# Minibinder variants against a YgaB-like protein

The target was a YgaB-like protein from Bacillota.

Target sequence: MTDFNDVKHVLNYLQSEITRIETVSGTLSSVEREHYQKLTNFDHKELVDIAIEEQSASRQLDTIKQMCLSMSKQIDGMVRQLDRGAGNEIH

Starting binder sequence: MSEREKRELRELVEGFNRRLREALATPPPPPPPRLPEAGSPQDQVEELSRAAESQGRALVERGRRIEEFVERS

The predicted pose of the binder on its target:
């Protein structure tokens, strides 16, 4: 864990996971929005009620996407700091 | 509700569930050893993963409610 390669390996793993989570959240949100539109087109009260409940999930998924973007930026900064500290920063 | 509308709803839910299952399908790889800080980026990423999975499961549950409605109608 204290080795430069170990820390960099962890940070690269986290970037990969963040990308996966962002993709999952975006796909789920997109599927929900499409489903909402189709459900409301049936113009049936019970289906509209279900569609309205789905909007809460879509909002939370959008928030998760925003948090993923923020985390990706933070981790990218950490990787750049590691490369400066361990590598030849401008030789 | 007409038989045509029931068929359309079943197809919609099947497509919805398939896309949800595909989005949720791959388990994450085993995590590396943890970094030594509380509130670490690993902790935050794990929270985001759990939150996304929780919302995915909520969407699956709503699909089941639609299926129940179709059968009842």
């Amino acid at each position: 864990m204290t080795d430069f390669n170990d820390v960099k390996h962890v940070l690269n793993y986290l970037q990969s996971e963040i990308t996966r989570i962002e993709t999952v959240s975006g796909t789920l949100s997109s599927v929900e929005r499409e489903h909402y539109q189709k459900l409301t087109n049936f113009d049936h009260k019970e289906l509209v009620d279900i569609a309205i409940e789905e909007q809460s999930a879509s909002r939370q998924l959008d928030t998760i996407k925003q948090m993923c973007l923020s985390m990706s930026k933070q981790i990218d900064g950490m990787v750049r700091q590691l490369d400066r500290g361990a590598g030849n920063e401008i030789h | 509700m007409s038989e045509r509308e029931k068929r359309e709803l079943r197809e919609l839910v099947e497509g919805f569930n398939r896309r949800l299952r595909e989005a949720l399908a791959t388990p994450p790889p085993p995590p590396p050893p943890r970094l030594p800080e509380a509130g670490s980026p690993q902790d935050q990423v794990e929270e985001l993963s759990r939150a996304a999975e929780s919302q995915g499961r909520a969407l699956v549950e709503r699909g089941r409610r639609i299926e129940e409605f179709v059968e009842r109608s």

All structures and changes in binding described here were computed, not measured in the lab.

## Helix 2 along the target's helices

Round 1 tried F69Y, and predicted binding was on par with that of the parent, the best design so far (here the starting binder). F69, near the end of binder helix 2, lay against target H44, E46 and L47. Tyrosine gained a hydrogen bond to E46 but lost H44, apparently an even trade, and was not kept.

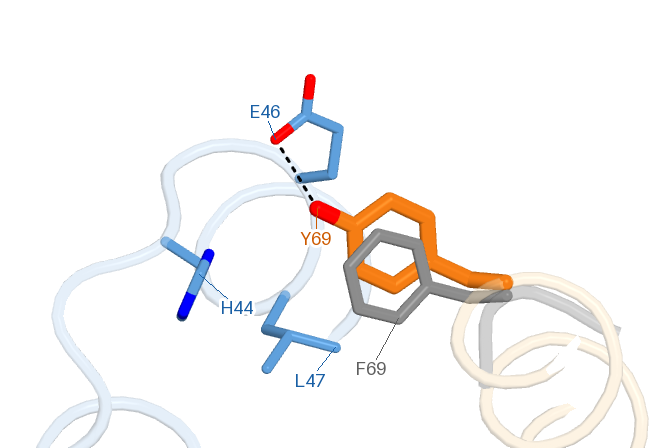
F69Y beside target H44, E46 and L47, with the old side chain in gray, the new one in orange and target residues in blue. Throughout, dashed lines are the polar contacts of just the one model drawn; a bond that most other predictions lack is treated as absent in the text.

Once Q55Y was made in round 2, the modelled interaction stayed at the parent's level. Binder Q55 touched target A57, Q60 and L61 and formed a hydrogen bond with Q60. Tyrosine kept those neighbours and reached target I64, which may have offset losing the hydrogen bond. Glutamine stayed.

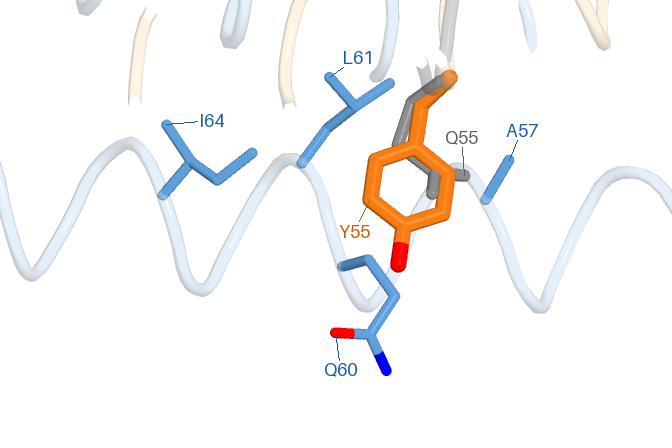
Q55Y with target A57, Q60, L61 and I64.

## The proline-rich loop

In round 3, P30A and the parent came out equivalent in predicted binding. Both proline and alanine only grazed target Y13 from the loop between the binder's helices, so little contact was at stake. Binder P31 newly met Y13, but the change was not carried forward.

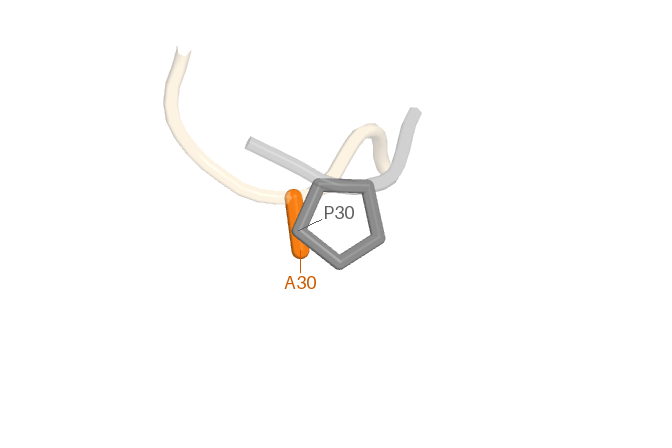
P30A in the binder's loop, with no target residue near enough to draw.

## Helix 1 around target F42

Predicted binding after L9N, in round 4, was far worse than the parent's. Binder L9 had rested against target F42 and L47, whereas the asparagine variant could not be placed reliably on the target. A polar amide probably made a poor substitute for leucine in this hydrophobic patch, and L9 was retained.

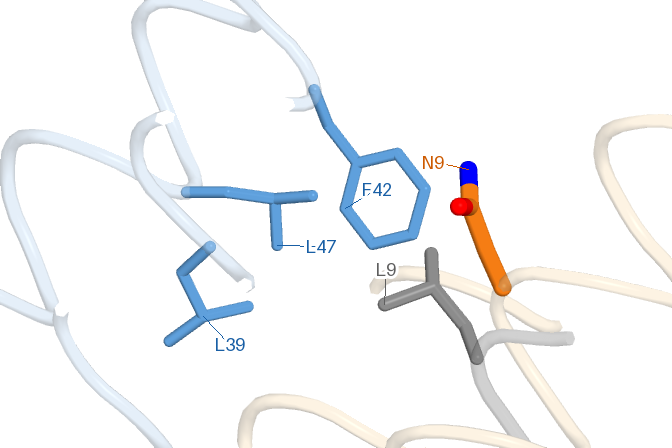
L9N with target L39, F42 and L47.

With E5Y in round 5, the computed interaction was severely undermined. Binder E5, a turn away from L9, leaned on target F42, while tyrosine hardly reached it. Offering one aromatic ring to another therefore did not produce good packing, though that alone does not explain so large a drop. The parent stood.

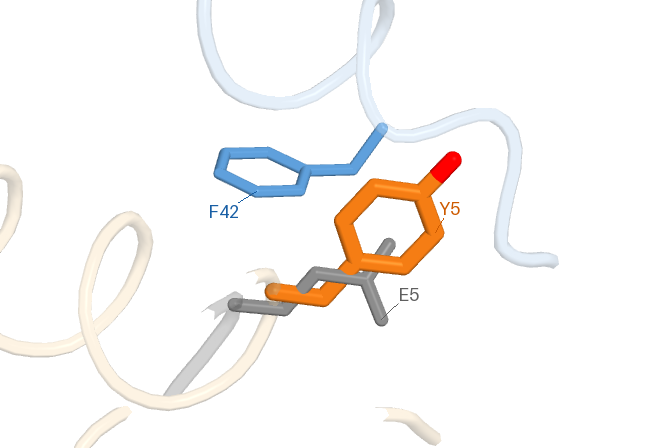
E5Y beside target F42.

## The end of helix 1 and the loop

Round 6 set A23M against the parent, and the two were predicted to bind about equally. At the end of binder helix 1, methionine touched the same target residues as alanine, T27 and L28, so its extra length found no new partner. Elsewhere, binder L35 picked up target V7. Alanine remained.

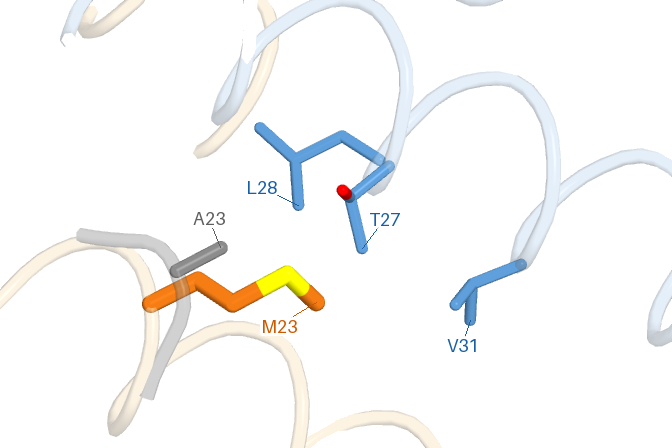
A23M with target T27, L28 and V31.

After L35I in round 7, expected binding was level with the parent's. Leucine in the binder's loop touched target V10, but isoleucine, which branches closer to the backbone, held no consistent contact. A new contact between binder P31 and target Y13 may have compensated. The change was dropped.

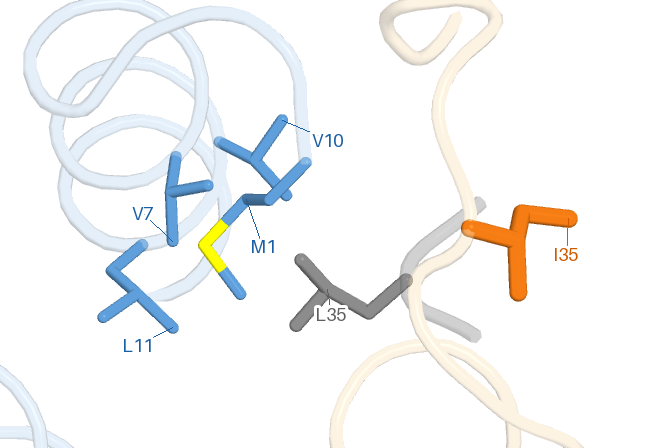
L35I with target M1, V7, V10 and L11.

Once P29A was made in round 8, the predicted interaction was strengthened. Alanine kept proline's contact with target Y13 and added backbone hydrogen bonds to target Y13 and E17. Binder L24, P28 and P31 also gained contacts with target L28, R20 and Y13, respectively. Replacing proline frees a backbone NH and loosens the chain, which plausibly let the loop settle onto the target. This variant became the parent.

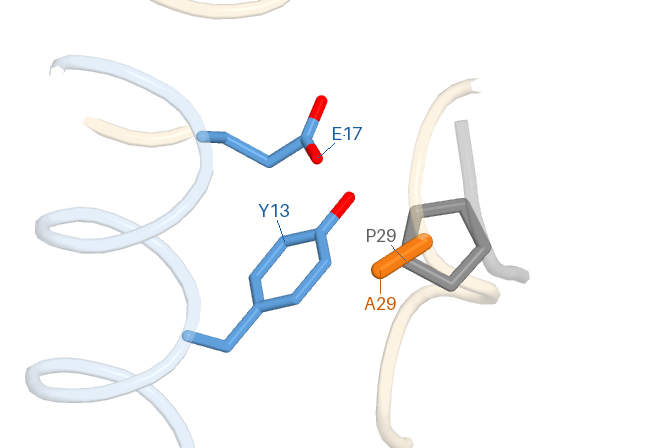
P29A beside target Y13 and E17.

In round 9, A23V was equivalent to the new parent in modelled binding. Valine added target V24 to alanine's contacts with T27 and L28. However, binder L24 left target L28, binder P28 left target R20, and binder A29 lost its hydrogen bond to target Y13. The gain and losses seemed to cancel, and A23 stayed.

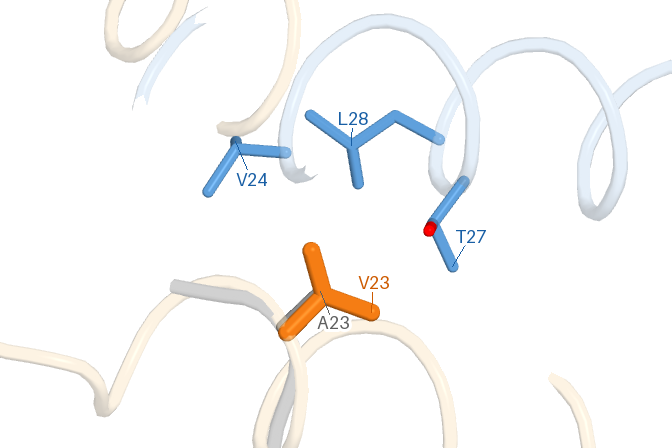
A23V with target V24, T27 and L28.

## The first half of helix 2

Predicted binding after P41N, in round 10, was better than the parent's. At the start of binder helix 2, proline had touched target M78, and asparagine touched I75 instead. Binder Q42 gained target V10, although binder A29 lost its hydrogen bond to target Y13 and binder P32 left target H9. These mixed shifts give no clear explanation, but the helix may have seated more easily without proline. P41N joined P29A in the parent.

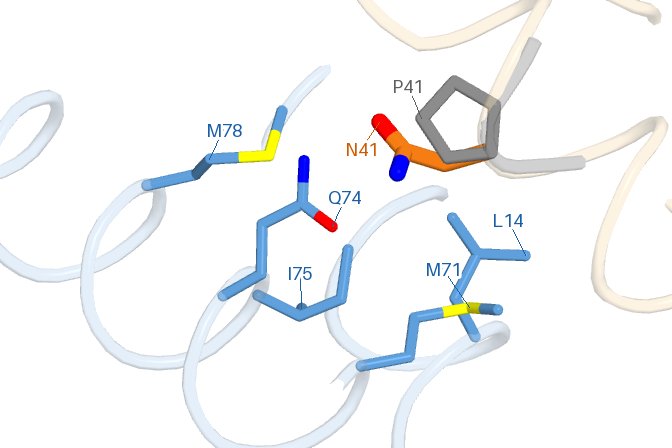
P41N with target L14, M71, Q74, I75 and M78.

With A52L in round 11, the computed interaction was preserved at the parent's level. Alanine touched target I64, while the longer leucine reached target I21, V24 and S25 instead. Binder R62 gained a salt bridge to target E32, but binder L20, A23 and T26 lost target V31, L28 and R20, respectively. The added bulk appeared only to redistribute the packing, and it was not kept.

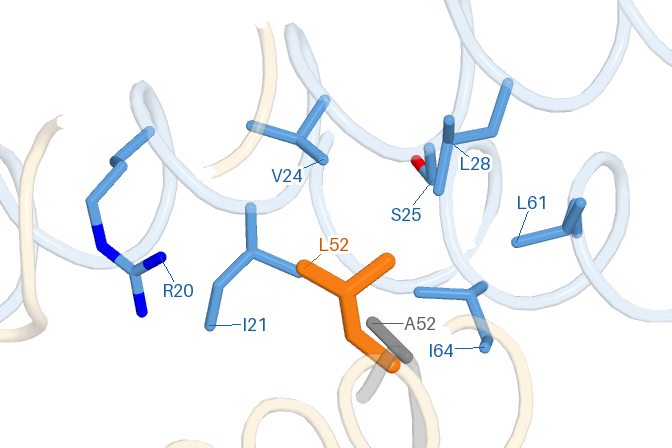
A52L among target residues including I21, V24, S25 and I64.

## The loop and its junction with helix 1

Round 12 compared L24M with the parent and predicted similar binding. Both hydrophobic side chains met target L28 from the end of binder helix 1, suggesting that either could fill the role. Binder A52 lost touch with target I64 at no evident cost. Leucine was retained.

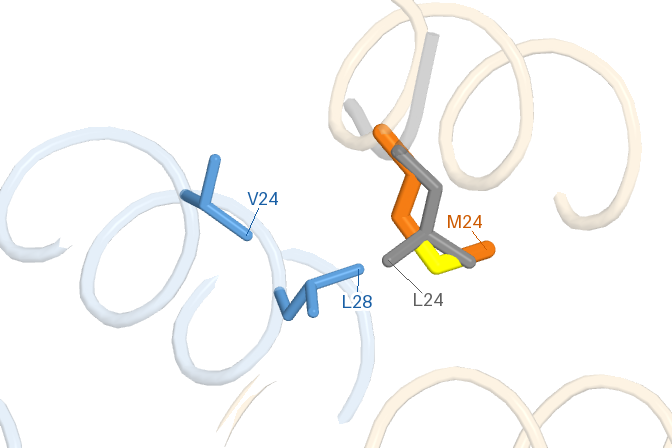
L24M beside target V24 and L28.

After P28D in round 13, expected binding was worse than the parent's. Binder P28 had lain against target R20, but aspartate found no lasting partner despite its complementary charge. Binder A29 lost both its contact with target Y13 and its hydrogen bond to target E17, and binder N41 left target I75. This proline may have held the loop in a useful shape, and it stayed.

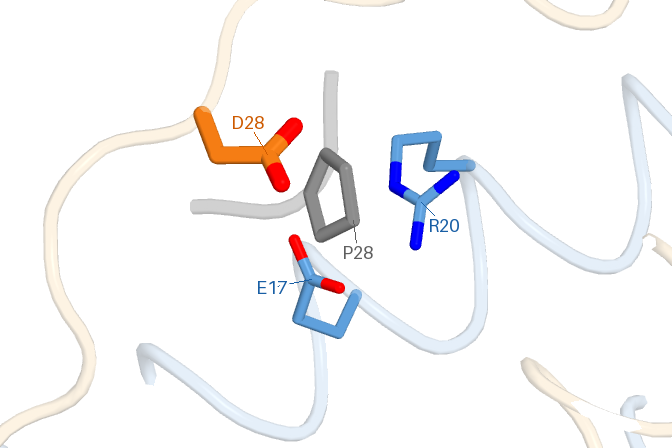
P28D with target E17 and R20.

Once A38I was made in round 14, the modelled interaction remained much like the parent's. Alanine in the binder's loop only brushed target V10, L11 and L14, whereas isoleucine nestled against V7, V10, L11 and M78. Binder A29 regained its hydrogen bond to target Y13, and binder E37 lost target V7. The contacts do not explain why the added packing brought no benefit. The parent was unchanged.

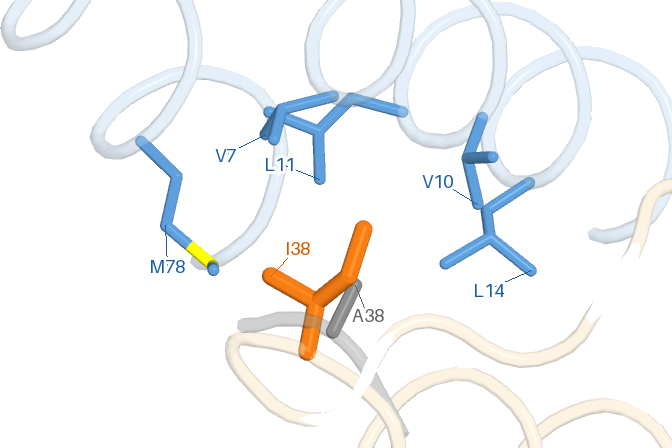
A38I with target V7, V10, L11, L14 and M78.

## Both helices around target V31 and E32

In round 15, L59I matched the parent in predicted binding. Leucine on binder helix 2 spanned target L28, E32, E54 and A57, while isoleucine kept only L28 and E32. Binder L20, A23 and N41 also lost contacts, perhaps balanced by a new salt bridge from binder R62 to target E32. L59 remained.

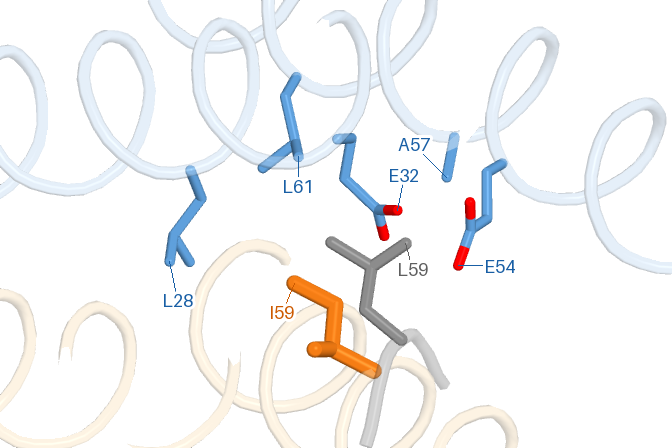
L59I with target L28, E32, E54, A57 and L61.

Predicted binding after F16G, in round 16, was better than the parent's. Phenylalanine on binder helix 1 pressed against target V31 and H35, which glycine scarcely touched. Binder L12 gained a contact with target E34 and a backbone hydrogen bond to target H35, and binder R19 gained a hydrogen bond to target S30. Binder L20, A23 and T26 lost contacts. Glycine usually destabilizes a helix, but removing the ring may have let this stretch sit closer to the target. The change was kept.

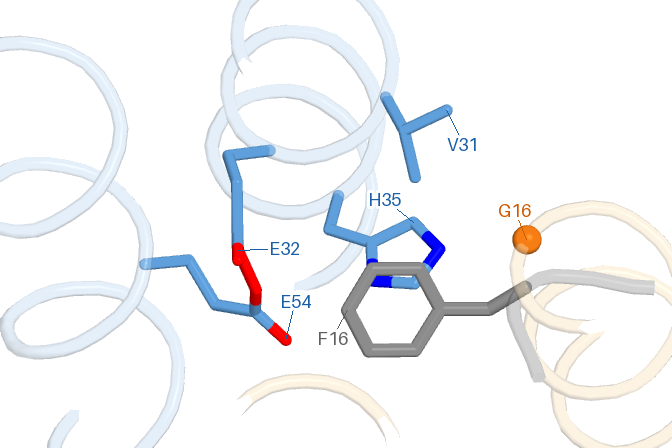
F16G with target V31, E32, H35 and E54.

## The whole interface

The best design carried P29A, P41N and F16G, and was predicted to bind far better than the starting binder, with a confidently modelled interface.

Final binder sequence: MSEREKRELRELVEGGNRRLREALATPPAPPPPRLPEAGSNQDQVEELSRAAESQGRALVERGRRIEEFVERS

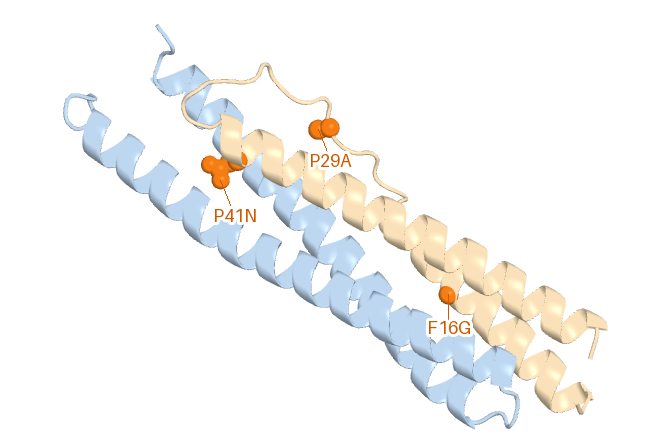
The final complex, with the target in pale blue, the binder in pale orange and side chains that differ from the start as orange spheres.

On binder helix 1, the predictions favored hydrophobic L9 against target F42 and L47, with E5 alongside F42. Asparagine at 9 and tyrosine at 5 were the clearest substitutions to avoid. Glycine was preferred to phenylalanine at 16, between binder L12, which lay against target H35, K38 and L39, and binder R19, which formed a salt bridge with target E34.

In and beside the binder's loop, the preference depended on the individual proline. The predictions favored proline over aspartate at 28, against target R20, but alanine at 29, where the backbone could bond to target E17. Position 30 accepted either proline or alanine. Asparagine was preferred at 41, and in the final model it formed a hydrogen bond with target Q74.

Along helix 2, the favored design laid hydrophobic binder V45, L48 and I66 against target residues including I18, I21, L47 and I50, while binder R62, R65 and R72 paired with target glutamates. These binder positions were never varied, so their importance is inferred from contacts alone. Larger side chains at binder 23, 38, 52, 55 and 69 brought no predicted gain. Overall, the predictions favored preserving the packing around target F42 and letting the binder's backbone fit the surface over adding bulk.